Engineer: The target is a QsdR family transcriptional regulator from Amycolatopsis.

Target sequence: MAGPPSTDDVVRAATDAYLRGRTIDMSALATELGLSRATLYRRVGNHEQLLGRVLADSTERTYLAIEAAVTGPPGLARTLAVVERFMRTVVTLAPLKDLARRDPALFAKVIMSPGEVESRAARLFTELLDRNGLHFDAPTAAVAQAVIRIGDSFMYSQLLGGEPRLDDAVQVIGLLLATAK

Starting minibinder: MTESSDDFDELFSEAYYLLYRISDRRDDDDEPSDPVIDLAWAALVRLANRDDEPGISDFIDFLREFLD

Backbone model:
């Protein structure tokens, strides 16, 4: 017999629920996986921490899909294309829009607070800048963080029902990245 | 139109979920990536970038057959 469900098994079940547009229900997950609630919380933390892991994993999968879809030689144009497509793809995800509208306080806590989503995005976009040979007078990670913060501000506003302004985000990010040497 | 945009988002999210299920099965093989799966993700993104609803609908049908 296989061992007890792993942390990865819990995250996988939660991701399936999220992508189906369902609330991640800690009690239902514990029952489904045959875990006590105490064991579930020990494995993945509270609801906010589990959701953070789910959204961070979704962020990385989405990024990898975008990077694979964008062709062309390394450089500024490719970097901007990846950033733009990433933002436009994220705002079309119905499960994410549903979460933002259903529980905006939870959405803000998980997306905007320091945590797994921000850490995952910072790593991915730092690598994006490095792989495209973009060099700046600031540390690459600081530039990547700035791109993420600008993008998050516009994406977050739109997901919460604000006016779509992603063209502005792309333009401002483009001005920032054009400072590369 | 808002209604057209919502219909597109639903199609995209369905395709995304189906491809996630396919990708999830392959993660059990400890494979860093599968070129076919990577191409499938890229194809979905390209269809979305062109607002190609019929293309995404056809892609959904393909993904469902693959999951059989």
């Amino acid at each position: 017999m296989a061992g007890p469900p792993s942390t990865d098994d819990v995250v996988r079940a939660a991701t399936d629920a999220y992508l189906r547009g369902r609330t991640i229900d800690m009690s239902a997950l514990a029952t489904e996986l045959g875990l006590s609630r105490a064991t579930l919380y020990r494995r993945v933390g509270n609801h906010e921490q589990l959701l953070g892991r789910v959204l961070a994993d979704s962020t990385e999968r989405t990024y990898l899909a975008i990077e694979a879809a964008v062709t062309g030689p390394p450089g500024l144009a490719r970097t901007l294309a990846v950033v733009e497509r990433f933002m436009r793809t994220v705002v079309t995800l119905a499960p994410l829009k549903d979460l933002a509208r259903r529980d905006p306080a939870l959405f803000a806590k998980v997306i905007m607070s320091p945590g797994e989503v921000e850490s995952r995005a910072a790593r991915l976009f730092t690598e994006l800048l490095d792989r495209n040979g973009l060099h700046f007078d600031a540390p690459t990670a600081a530039v990547a963080q700035a791109v993420i913060r600008i993008g998050d501000s516009f994406m977050y506003s739109q997901l919460l029902g604000g006016e779509p302004r992603l063209d502005d985000a792309v333009q401002v990010i483009g001005l920032l990245l054009a400072t590369a040497k | 139109m808002t209604e057209s945009s919502d219909d597109f988002d639903e199609l995209f999210s369905e395709a995304y979920y189906l491809l996630y299920r396919i990708s999830d099965r392959r993660d059990d093989d400890d494979e860093p990536s599968d070129p076919v799966i990577d191409l499938a993700w890229a194809a979905l993104v390209r269809l979305a970038n062109r607002d190609d609803e019929p293309g995404i609908s056809d892609f959904i049908d393909f993904l469902r057959e693959f999951l059989d």

Analyst: Every structure and outcome here is a computational prediction, with nothing measured in an assay.

Engineer: What does F12G do in the binder's first helix?

Analyst: Predicted affinity falls. Phe12 lies against the target's Thr89, Thr92 and Leu93, and with glycine the binder has no reliable placement. Losing the ring probably empties a hydrophobic contact, and glycine may also loosen the helix.

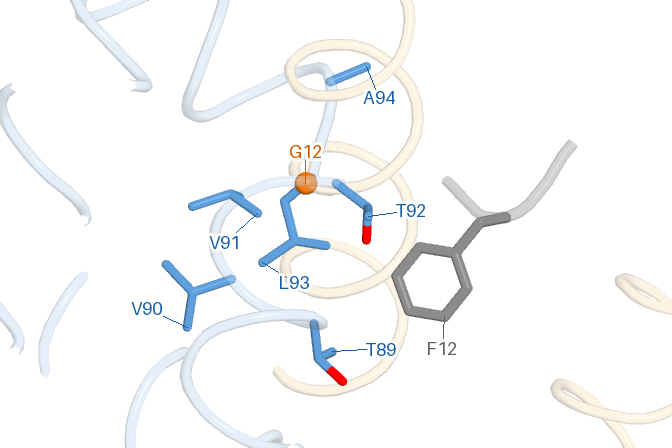
F12G laid onto the earlier pose near target Thr89, Thr92 and Leu93, with the old side chain gray, the new residue orange and the target blue. The close-ups each come from a single predicted structure, whose polar contacts are dashed; the text follows the consensus of the predictions, so the two can differ.

Engineer: And A42V, in the second helix?

Analyst: The modelled interface deteriorates. Ala42 sits against target Ala68 and Ala69, whereas the valine mutant's position is uncertain. A branched side chain may be too bulky there.

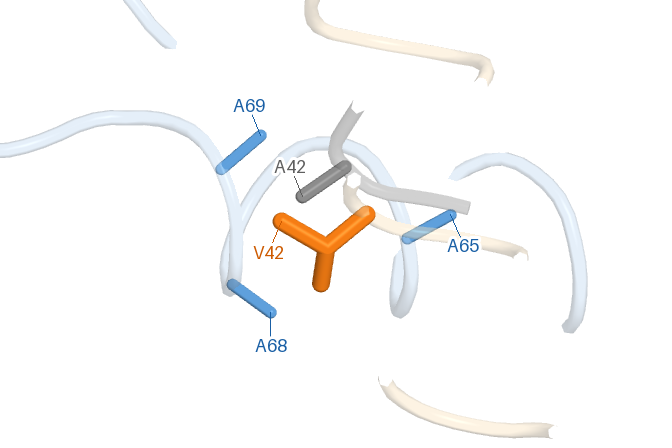
A42V beside target Ala65, Ala68 and Ala69.

Engineer: How does A48Q fare on that same helix?

Analyst: Predicted affinity rises sharply, and this mutant becomes the incumbent. Ala48 makes no lasting contact, but glutamine reaches target Thr89 and Thr92 and hydrogen-bonds to both. Its amide suits their hydroxyls, which likely explains the gain. Binder Val45 also meets target Arg85, while binder Tyr17 loses its hydrogen bond to target Arg20 and binder Tyr20 its contact with target Arg61.

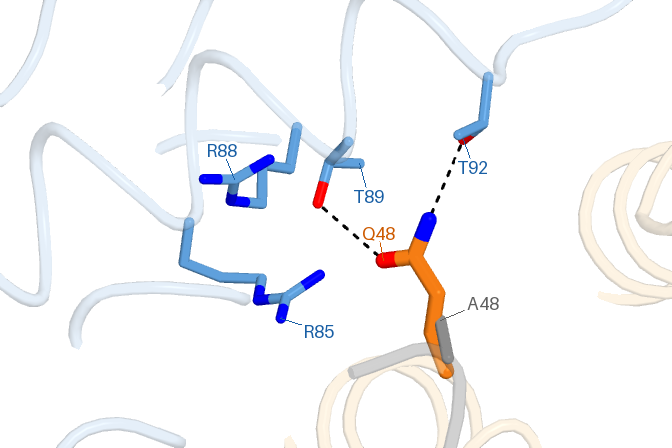
A48Q with target Arg85, Arg88, Thr89 and Thr92.

Engineer: With Gln48 in place, what about S13M in the first helix?

Analyst: Predicted affinity holds about level, so serine stays. Ser13 hydrogen-bonds to the backbone of target Ala94. Methionine instead rests on target Leu93 and Pro95, while binder Tyr16 loses touch with Leu93. The gains and losses seem to cancel.

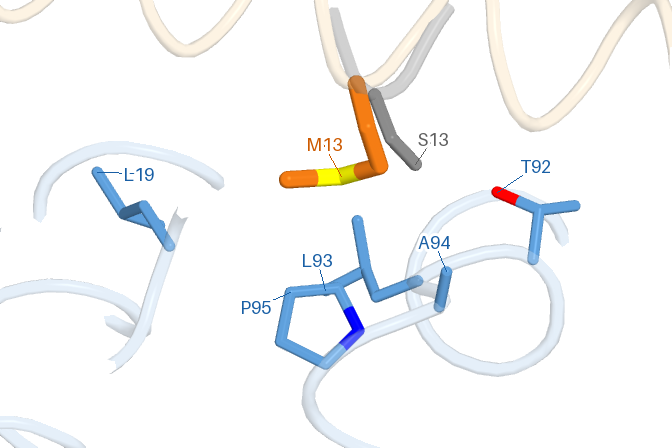
S13M near target Leu93, Ala94 and Pro95.

Engineer: What happens a turn further along, with Y16F?

Analyst: That edit makes the modelled interface deteriorate. Binder Tyr16 hydrogen-bonds to target Thr62 and the backbone of Ser58. Phenylalanine still nestles against target Leu19 and Leu93, and touches Arg61 and Thr62, but cannot form those bonds. The hydroxyl therefore appears to matter.

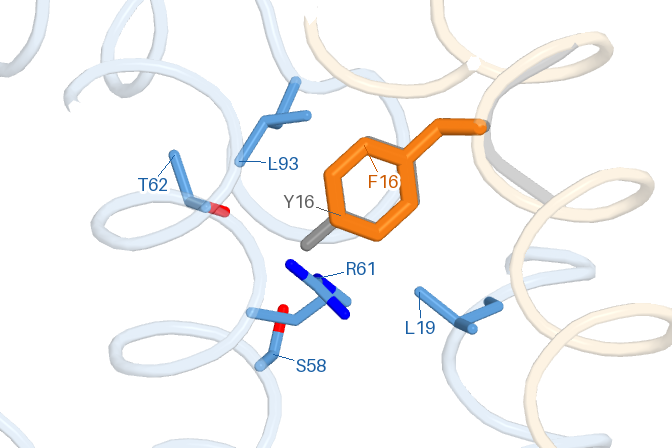
Y16F among target Leu19, Ser58, Arg61, Thr62 and Leu93.

Engineer: What comes of A42Q?

Analyst: A steep fall in predicted affinity. Glutamine touches target Ala68 and Ala69 just as alanine does, so the contacts alone don't explain it. A long polar side chain may fit poorly against those methyl groups.

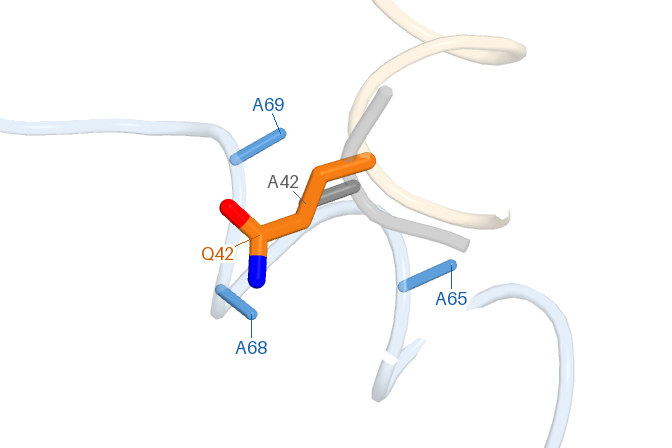
A42Q facing target Ala65, Ala68 and Ala69.

Engineer: Suppose D9E in the first helix comes with N49H in the second?

Analyst: Together they make predicted affinity fall. Glu9 preserves Asp9's salt bridge to target Lys97 and its contact with Thr92. His49 stays against target Arg85 but lacks the hydrogen bond Asn49 makes to it. That loss could contribute, though this mutant cannot separate the edits.

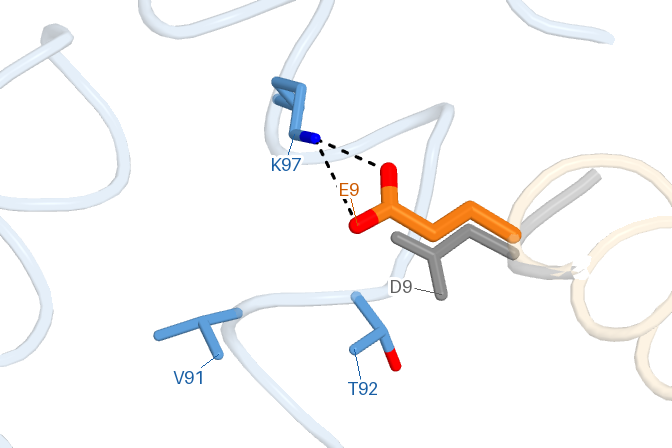
D9E near target Val91, Thr92 and Lys97.

Engineer: How does A42L compare with the incumbent?

Analyst: The modelled interface deteriorates badly. Leucine keeps target Ala69 but loses Ala68, and binder Arg46 no longer rests on Ala69. In the first helix, Tyr17 and Tyr20 regain their lost contacts, but Arg21 comes near the like charge of target Arg20. Since valine, glutamine and leucine all do worse than alanine, size looks like the common problem.

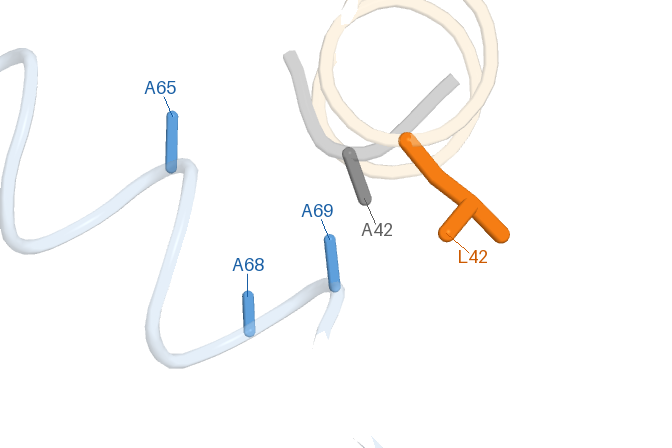
A42L alongside target Ala65, Ala68 and Ala69.

Engineer: What about R21Q in the first helix with V45P in the second?

Analyst: Predicted affinity falls a long way, and the binder's placement becomes uncertain. In the incumbent, Arg21 only grazes target Asp16, while Val45 fits against target Ala65, Ile66, Ala69 and Arg85. Proline could distort the helix at that largely nonpolar patch, though neither edit is isolated.

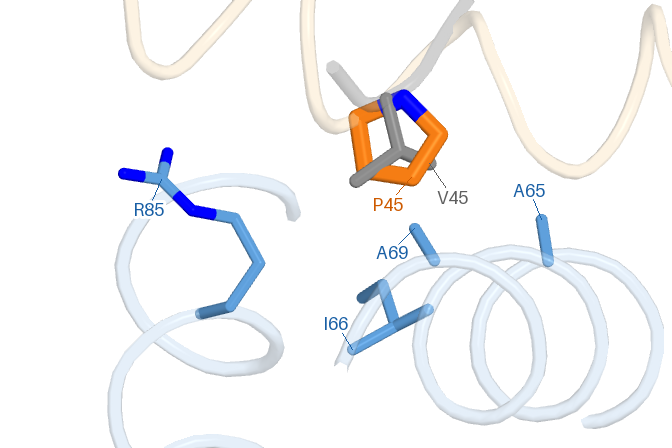
V45P laid onto the earlier pose near target Ala65, Ile66, Ala69 and Arg85.

Engineer: And D9V combined with Y16F?

Analyst: Here the modelled interface deteriorates severely, with no dependable pose. Valine cannot replace Asp9's salt bridge to target Lys97, and phenylalanine lacks the hydroxyl that bonds to target Ser58 and Thr62. Y16F alone costs less, suggesting that removing the charge adds to the damage.

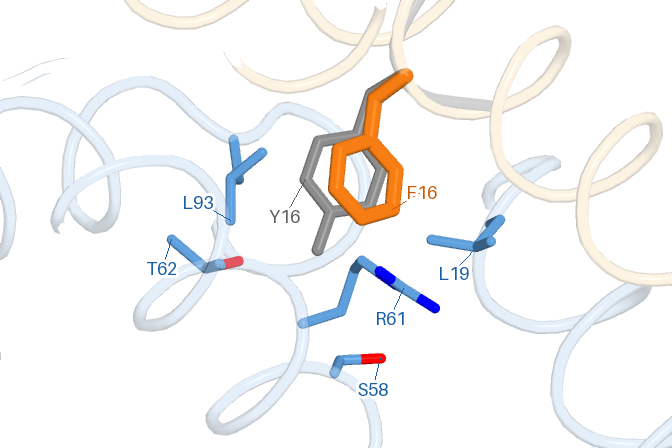
Y16F laid onto the earlier pose among target Leu19, Ser58, Arg61, Thr62 and Leu93.

Engineer: Where does R21T with R46W lead?

Analyst: To a large fall in predicted affinity and an unresolved binding position. Binder Arg21 has only its glancing contact to lose, but Arg46, in the second helix, leans on target Ala69 and hydrogen-bonds to its backbone. A rigid tryptophan may be unable to copy that, although the threonine could share the blame.

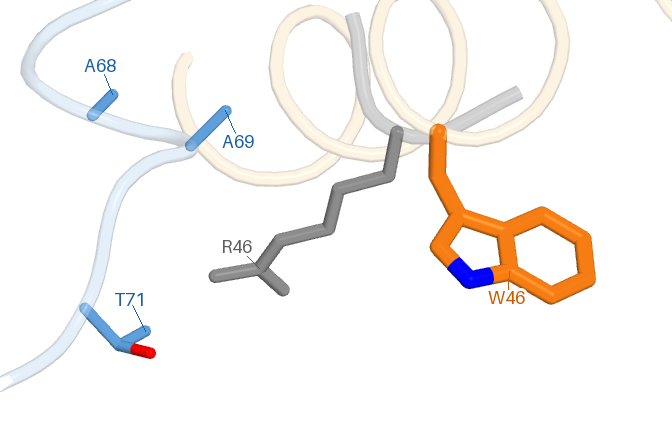
R46W by target Ala68, Ala69 and Thr71.

Engineer: What does R21M do alone?

Analyst: The modelled interface is essentially unchanged, and the incumbent stands. Like arginine, methionine just brushes target Asp16. Binder Tyr16 adds a hydrogen bond to target Ser58 and binder Tyr20 meets target Arg61, without evident benefit. The charge at position 21 seems dispensable.

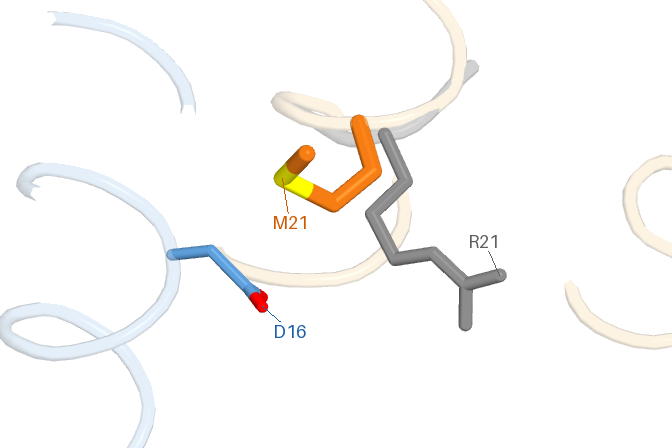
R21M next to target Asp16.

Engineer: How about F12M together with A42F?

Analyst: Down goes predicted affinity, by a wide margin, and no trustworthy pose emerges. Methionine replaces the ring lying against target Thr89 and Leu93, while phenylalanine brings bulk to target Ala68 and Ala69. Crowding would match the other edits at position 42, but methionine's share is unknown.

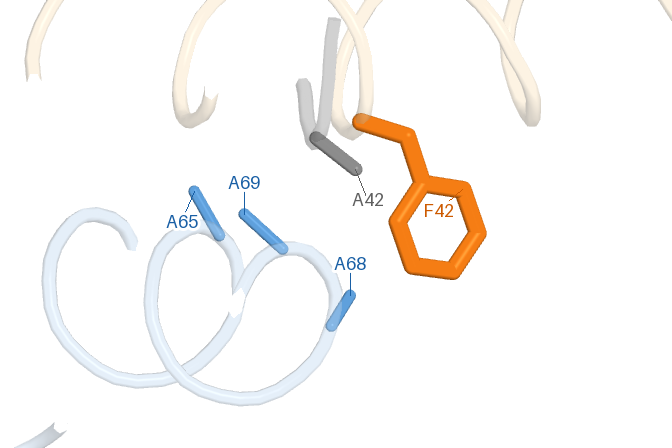
A42F laid onto the earlier pose beside target Ala65, Ala68 and Ala69.

Engineer: What follows from Y20W and D27R, both in the first helix?

Analyst: The modelled interface improves, making this mutant the incumbent. Binder Tyr20 touches target Thr15 and Leu19, and tryptophan's broader ring extends that to target Arg12 and Asp16. Binder Asp27 has no stable contact by now, and Arg27 sits near target Arg12, a potentially repulsive pairing. However, binder Asp28 gains a salt bridge to Arg12, and binder Tyr16 a hydrogen bond to target Ser58. The wider ring is a plausible contributor, but neither edit can be credited alone.

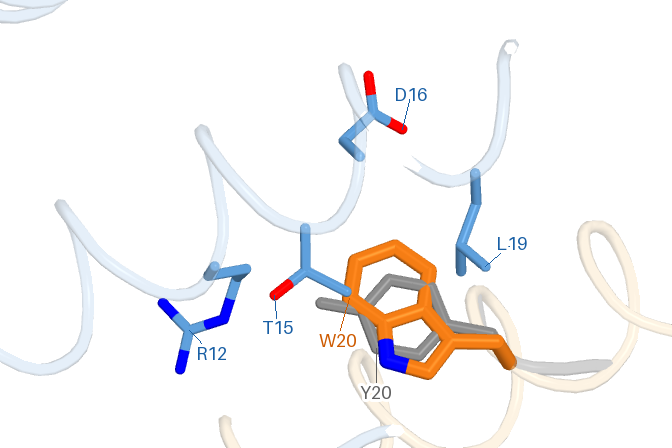
Y20W against target Arg12, Thr15, Asp16 and Leu19.

Engineer: On that incumbent, what does D9E do by itself?

Analyst: Predicted affinity falls, so aspartate stays. Glutamate again keeps the contact with target Thr92 and the salt bridge to Lys97. Elsewhere, hydrogen bonds disappear between binder Tyr16 and target Ser58, and between binder Gln48 and target Arg85. The longer side chain may nudge the binder out of position.

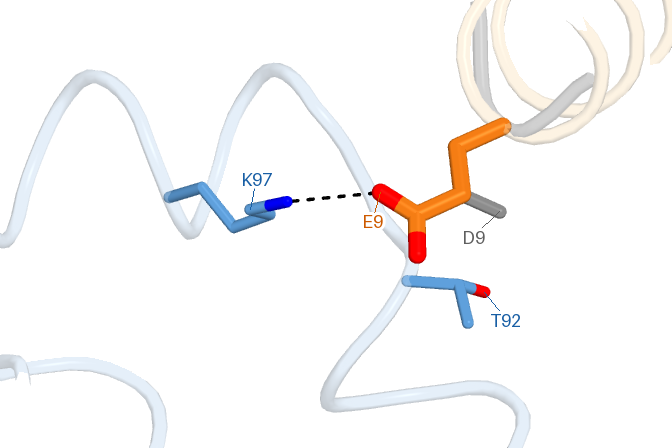
D9E with target Thr92 and Lys97.

Engineer: Which design comes out best overall?

Analyst: The one carrying A48Q, Y20W and D27R. Its predicted affinity is far above the start's, and its interface is confidently modelled.

Final sequence: MTESSDDFDELFSEAYYLLWRISDRRRDDDEPSDPVIDLAWAALVRLQNRDDEPGISDFIDFLREFLD

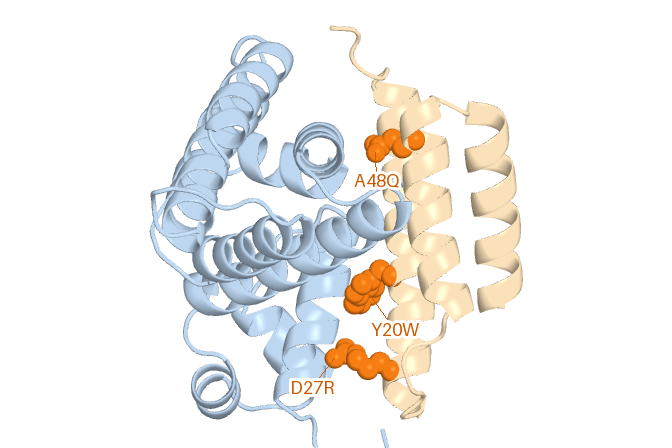
The whole final complex, with the target pale blue, the binder pale orange and the side chains that differ from the start as orange spheres.

Engineer: What does this target want from a binder?

Analyst: On the binder's first helix, the predictions favor a short acidic residue at 9 for target Lys97, a large hydrophobic ring at 12 for target Thr89 and Leu93, and tyrosine at 16 for target Ser58 and Thr62. They also favor Trp20 over target Leu19, though only as tested with Arg27, and binder Asp24 and Asp28 pair with target Arg12. Positions 13 and 21 tolerate methionine.

On the second helix, they favor a small alanine at 42 and, most clearly, glutamine at 48 to bond with target Thr89 and Thr92. Val45, Arg46 and Asn49 look worth keeping, though each changes only in paired edits. The predictions argue against glycine at 12, lengthening or neutralizing Asp9, removing Tyr16's hydroxyl, anything larger than alanine at 42 and, less certainly, proline at 45.